# Substitutions in a minibinder against a DUF982 domain-containing protein

The target was a DUF982 domain-containing protein from Limoniibacter endophyticus.

Target sequence: MAMSDKPFPQPVSVRVGTLVNRISSTWEALELLTSQWPCPKCARYRKAVAACHDTLDGWASIDKAHCAFVEAAESAGLLTETPPIKGKTPLAI

Starting minibinder: DIKARFARLEAMPPEESYAHMRGFRKREEKRMEKRFGLTDDAPPSPEAQAYIDEYAAGMRRLLQIFRAWAAQ

Modelled complex:
């Protein structure tokens, strides 16, 4: 079981052109980054690609890929309704 | 030549090329950074952008191979 997808803890909504893409896994993030990214491939893009690859290889946590992807999307102005906050509103037990 | 380097990895059995992938990625990232003077502060030149696009396309092809291999 060498390469398996790693789901994000929550989806990231990314607007490309007029279409909103709901990205819910590390694999889906890589597909968007490598096939549809409409902006110059600046440092935050390159860091997101590297983190997603490291996560798929098992060298990085899912959270690292998730955060790096959000940062790339935010920096490119593509992020929409997705809350970027780790540890969302605490739930009472 | 980046195309030749991808062709070599694509010709290997997937288990072997997958084992090389992390090292390959880190070397290619450093190679791009040095060749094109990539920085955190500026967008890549058109030439650097074309190289990054070629790298992304090659990585995408390899990931599809690895995904198919992992599904067997």
């Amino acid at each position: 079981m060498a390469m398996s997808d790693k789901p994000f803890p929550q989806p990231v909504s990314v607007r490309v052109g007029t279409l909103v893409n709901r990205i819910s896994s590390t694999w889906e993030a890589l597909e968007l980054l490598t096939s549809q990214w409409p902006c110059p491939k600046c440092a935050r893009y390159r860091k997101a690609v590297a983190a997603c690859h490291d996560t798929l290889d098992g060298w990085a946590s899912i959270d690292k890929a998730h955060c790096a992807f959000v940062e790339a999307a935010e920096s490119a102005g593509l992020l929409t309704e997705t809350p970027p906050i780790k540890g969302k509103t605490p739930l009472a037990i | 030549d980046i195309k030749a380097r991808f062709a070599r990895l694509e010709a290997m059995p997937p288990e072997e090329s997958y084992a090389h992938m992390r090292g390959f990625r880190k070397r290619e990232e450093k190679r791009m950074e040095k060749r094109f003077g990539l920085t955190d502060d500026a967008p890549p030149s058109p030439e650097a952008q074309a190289y990054i696009d070629e790298y992304a396309a090659g990585m995408r092809r390899l990931l599809q191979i690895f995904r198919a291999w992992a599904a067997q």

All structures were predicted, and every outcome came from comparing computed interface scores, not from measurement.

1. Isoleucine in place of Ala56, in the binder's third helix, gave a better predicted binder. Alanine had reached only target Thr34, whereas isoleucine also lay against Lys41, Tyr45 and Val49, and binder Arg60 gained a hydrogen bond to Thr34. The branched hydrocarbon probably filled space that a methyl group had left empty. This design became the template.

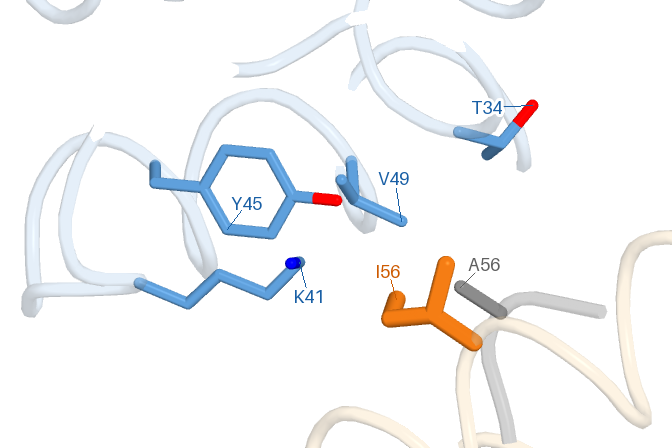
Isoleucine in place of Ala56 beside target Thr34, Lys41, Tyr45 and Val49, with the old side chain gray, the new one orange and target residues blue. Only one of the repeated predictions is pictured each time, with dashes for its possible hydrogen bonds; the text follows the consensus of the predictions, so the two can differ.

2. Histidine in place of Arg22, methionine in place of Ile56 and leucine in place of Ala70 together lowered predicted affinity, so the template stood. His22, in the second helix, still touched target Trp59 but lacked arginine's salt bridge to Asp54. Met56 kept target Tyr45 and Val49 while losing Thr34 and Lys41, and Leu70 met target Met3 as alanine had. Either loss could have mattered.

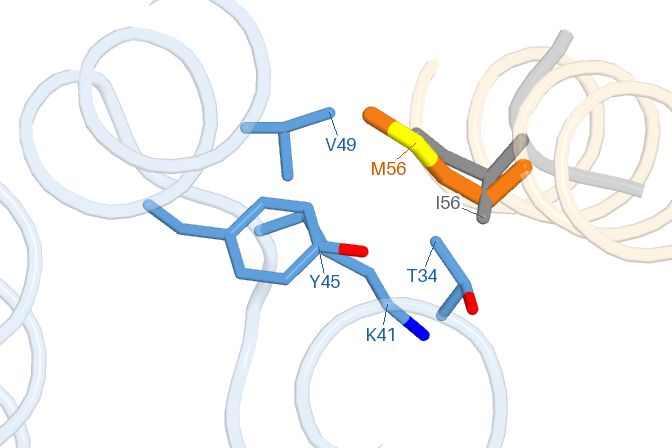
Methionine in place of Ile56, with target Thr34, Lys41, Tyr45 and Val49.

3. With valine in place of Arg22, tryptophan in place of Pro44 and tyrosine in place of Gln49, the design was far inferior by the score and was dropped. It could not be placed reliably on the target. In the template, the loop residue Pro44 had rested on target Lys41 and Cys42, and Gln49 had hydrogen-bonded to the Lys41 backbone. Two aromatic rings may have crowded that spot, though the simultaneous loss of Arg22 confounded the matter.

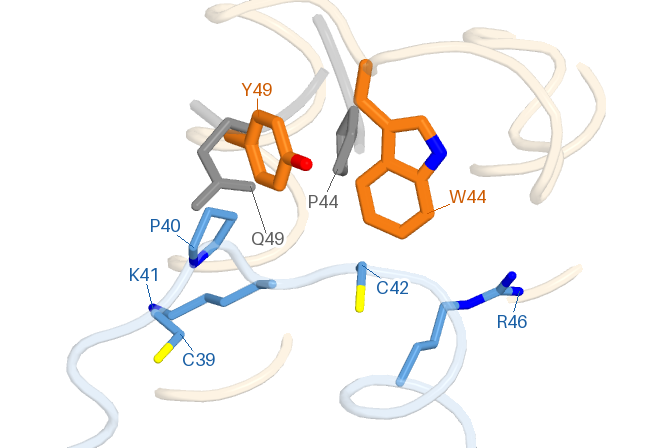
Tryptophan in place of Pro44 and tyrosine in place of Gln49, with target Cys39, Pro40, Lys41, Cys42 and Arg46.

4. Glutamine in place of Met21, glutamate in place of Gln49 and arginine in place of Ala57 left predicted affinity about level, and the template was kept. Positions 21 and 57 had no consistent target partner before or after. Glu49 preserved the bond to the backbone of target Lys41 and also touched Pro40, while binder Ile56, Arg60 and Leu63 each gave up some contact. Gains and losses may have cancelled.

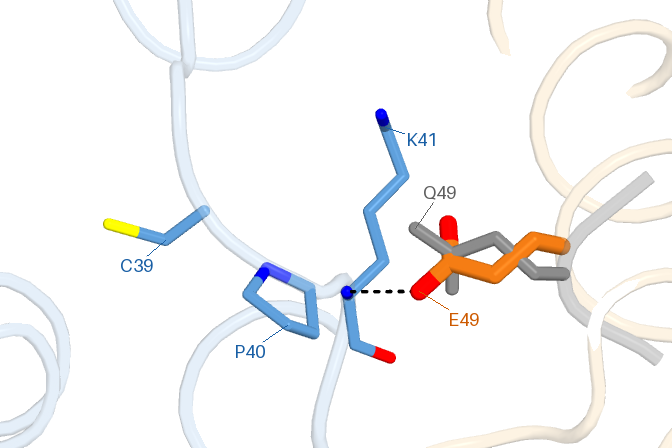
Glutamate in place of Gln49, with target Cys39, Pro40 and Lys41.

5. Isoleucine in place of Gln49, valine in place of Ile52 and valine in place of Arg67, all in the third helix, made a poorer predicted binder that was set aside. Ile49 had no polar group for the backbone of target Lys41, and Val67 only grazed target Trp27, where arginine had lain. Val52 retained target Lys41 and Arg46. In the binder's loop, Pro44 lost its contacts and Asp40 traded a salt bridge with target Lys47 for backbone hydrogen bonds. No single cause could be separated out.

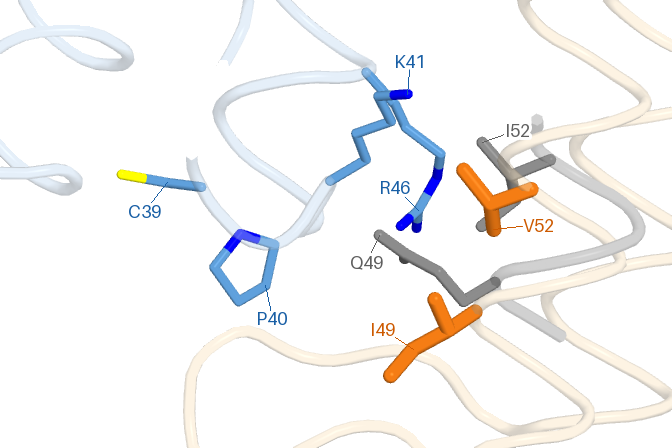
Valine in place of Ile52 and isoleucine in place of Gln49, with target Cys39, Pro40, Lys41 and Arg46.

6. Predicted affinity was lower with lysine in place of Glu29, and the template was unchanged. This second-helix glutamate had merely brushed target Ala50, and lysine found no lasting partner. However, binder Lys26 and Asp40 lost their salt bridges to target Asp54 and Lys47. Reversing a charge in an already basic stretch of helix may have unsettled these pairings indirectly.

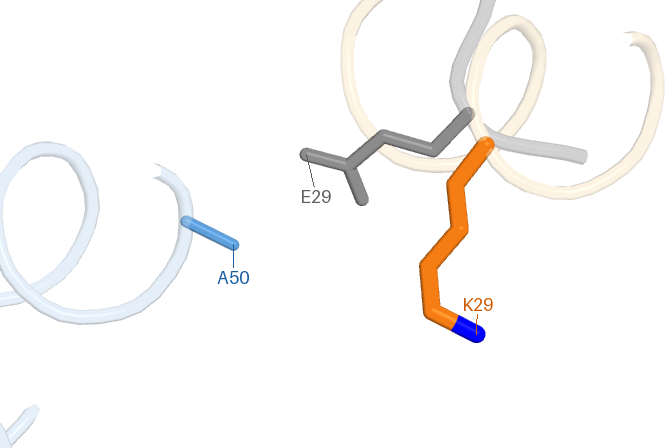
Lysine in place of Glu29, with target Ala50.

7. The next round combined lysine in place of Glu29, tyrosine in place of Asp53 and proline in place of Arg67, and was far inferior by the score. No dependable binding mode emerged, and it was discarded. Lys29 had already been unfavorable alone. In addition, tyrosine removed the charge that paired with target Lys41, and proline could have distorted the third helix beside target Trp27.

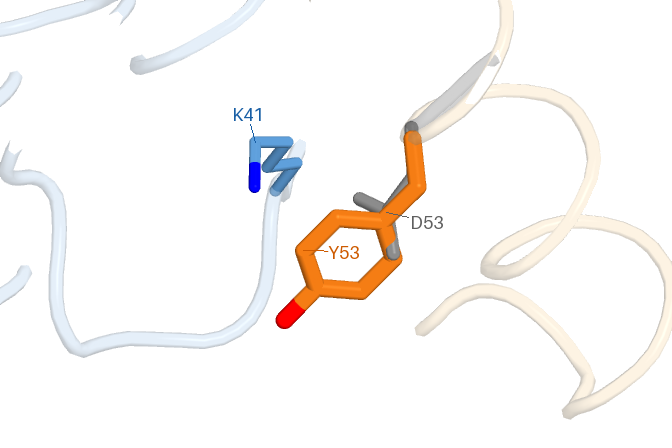
Tyrosine in place of Asp53 near target Lys41, with the variant laid onto the earlier design's pose.

8. Arginine in place of Glu16 made no real difference to the score and was not adopted. Neither side chain engaged the target from this site early in the second helix, which probably explained why a charge reversal was tolerated here.

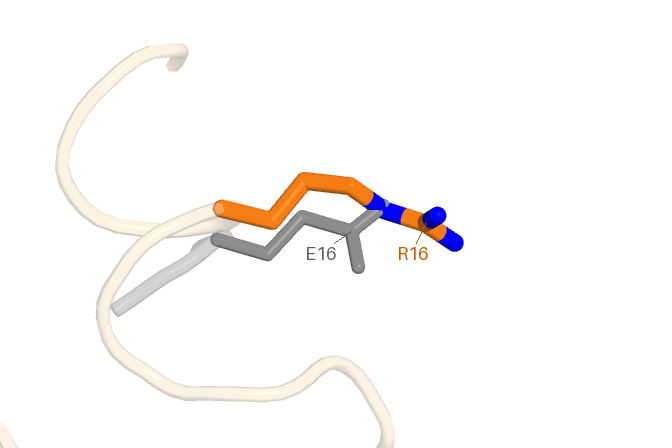
Arginine in place of Glu16, with no target residue near enough to be drawn.

9. Histidine in place of Arg22, now alone, gave about the same predicted affinity, and the template kept arginine. The ring still lay against target Trp59, and the salt bridge to Asp54 proved dispensable. The decline in round 2 therefore more likely involved Met56, Leu70 or the combination.

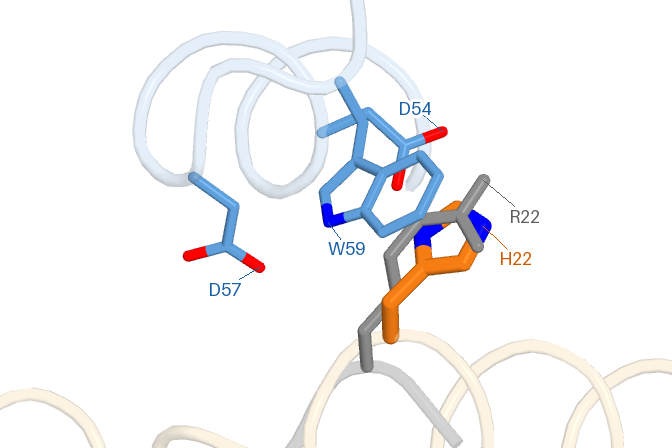
Histidine in place of Arg22, with target Asp54, Asp57 and Trp59.

10. Methionine in place of Leu63 was superior by the score and entered the template. This third-helix side chain kept target Trp27 and His53 and exchanged Leu30 for Met3, although binder Arg60 lost its hydrogen bond to target Thr34. The longer, more flexible chain may have fitted this largely nonpolar patch better in that setting.

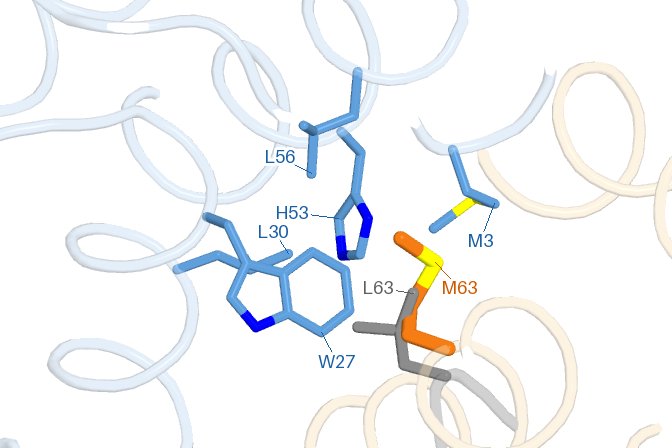
Methionine in place of Leu63, with target Met3, Trp27, Leu30, His53 and Leu56.

11. The score hardly moved with serine in place of Thr39, so the template stayed. Both versions of this loop residue only skimmed target Ala43 and Arg46, suggesting that threonine's extra methyl group contributed little.

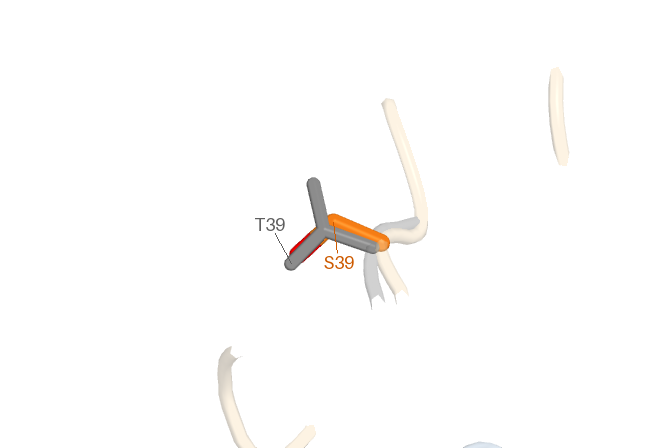
Serine in place of Thr39, with no target residue close enough to be drawn.

12. Methionine in place of Ile52 produced a poorer predicted binder and was not retained. It touched target Lys41 and Arg46 just as isoleucine had, but binder Ile56, one helical turn away, lost target Tyr45. New contacts from binder Thr39 and Gln49 evidently did not compensate. The compact isoleucine may have supported its neighbor's packing better.

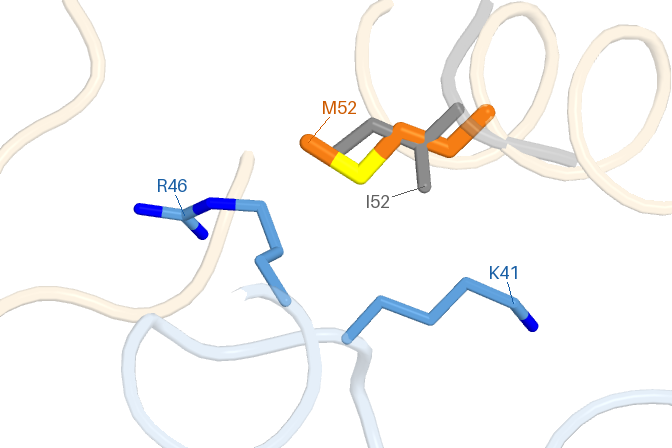
Methionine in place of Ile52, with target Lys41 and Arg46.

13. With arginine in place of Phe66, late in the third helix, predicted affinity was far lower, and the template kept phenylalanine. Arginine still touched target Met3 and even formed a salt bridge with Asp57. Yet binder Tyr18 lost target Ala2 and Met3, and binder Trp69 shifted from Ala2 to Met1. Phe66 seemed to organize a nonpolar cluster around the target's N-terminus, a role that a new ion pair could not replace.

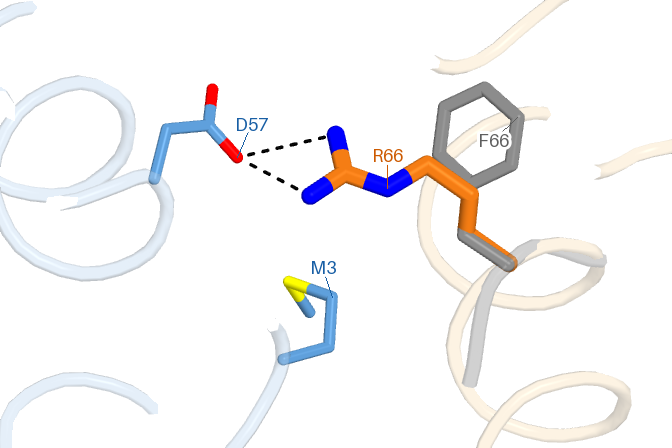
Arginine in place of Phe66, with target Met3 and Asp57.

14. Histidine in place of Tyr18, in the second helix, scored on a par with the template and was not taken up. The smaller ring held on to target Met3 and let go of Ala2, apparently at little cost.

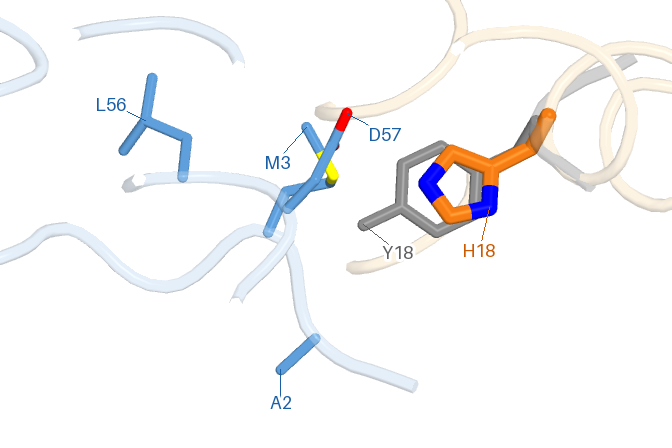
Histidine in place of Tyr18, with target Ala2, Met3, Leu56 and Asp57.

15. Serine in place of Thr39, tyrosine in place of Gly58 and leucine in place of Met63 were together inferior by the score, leaving the template as it was. Ser39 remained marginal, and position 58 had no stable target contact with either residue. Leu63 regained target Leu30 but lost Met3. Undoing round 10 was a plausible cause, although an indirect effect of Tyr58 could not be excluded.

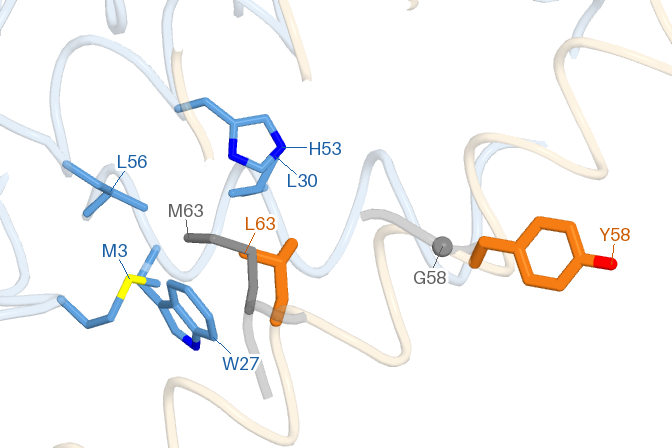
Leucine in place of Met63 and tyrosine in place of Gly58, with target Met3, Trp27, Leu30, His53 and Leu56.

16. Glycine in place of Ser17, histidine in place of Tyr18 and leucine in place of Met63 gave a better predicted binder, which became the template. Position 17 stayed clear of the target, while His18 touched target Met3 and now hydrogen-bonded to Asp57. Leu63 lay against target Trp27 and Leu30, giving up Met3 and His53. Binder Met21 reached target His53 and Arg25 bonded to the Ala50 backbone, although Arg25 and Lys26 lost salt bridges to target Asp57 and Asp54, respectively. Since His18 alone had been neutral and Leu63 had earlier trailed methionine, glycine may have let the second helix resettle, but it was never tested alone.

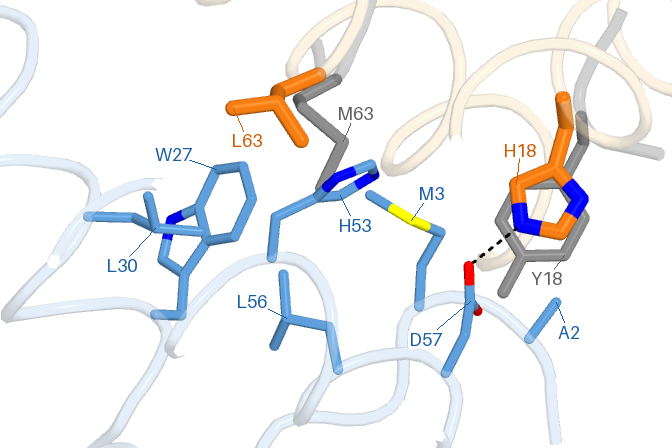
Leucine in place of Met63 and histidine in place of Tyr18, with target Ala2, Met3, Trp27, Leu30, His53, Leu56 and Asp57.

The round 16 design was the best overall, differing from the start by Gly17, His18 and Ile56. It was far superior to the start by the score, and its interface was predicted with confidence.

Final minibinder: DIKARFARLEAMPPEEGHAHMRGFRKREEKRMEKRFGLTDDAPPSPEAQAYIDEYIAGMRRLLQIFRAWAAQ

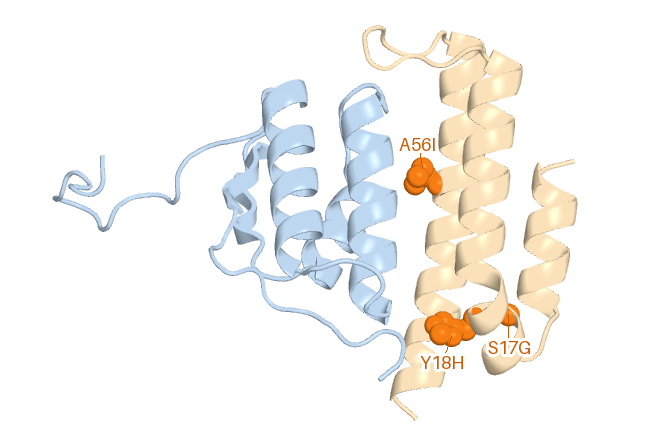
The whole final complex, with the target pale blue, the binder pale orange and the side chains that differ from the start as orange spheres.

The predictions favored nonpolar anchors along the binder's third helix: isoleucine at 56 against target Thr34, Tyr45 and Val49, isoleucine at 52 against target Lys41, and phenylalanine at 66 against target Met3. Position 63, facing target Trp27, suited methionine or leucine depending on the surrounding sequence.

Polar contacts flanked these anchors. The best model paired binder Asp53 with target Lys41, Gln49 with that lysine's backbone, Asp40 with target Lys47 and Arg60 with target Glu31, though none was tested in isolation. On the second helix, it placed His18 at target Asp57 and Arg25 at target Ala50, His53 and Asp54. Position 22 accepted arginine or histidine against target Trp59.

The predictions argued against arginine at binder position 66, methionine at 52 and lysine at 29. Less certainly, because they came only in combinations, they also disfavored bulky aromatics around target Lys41 and proline in the third helix. An added salt bridge did not appear to repay disturbed nonpolar packing.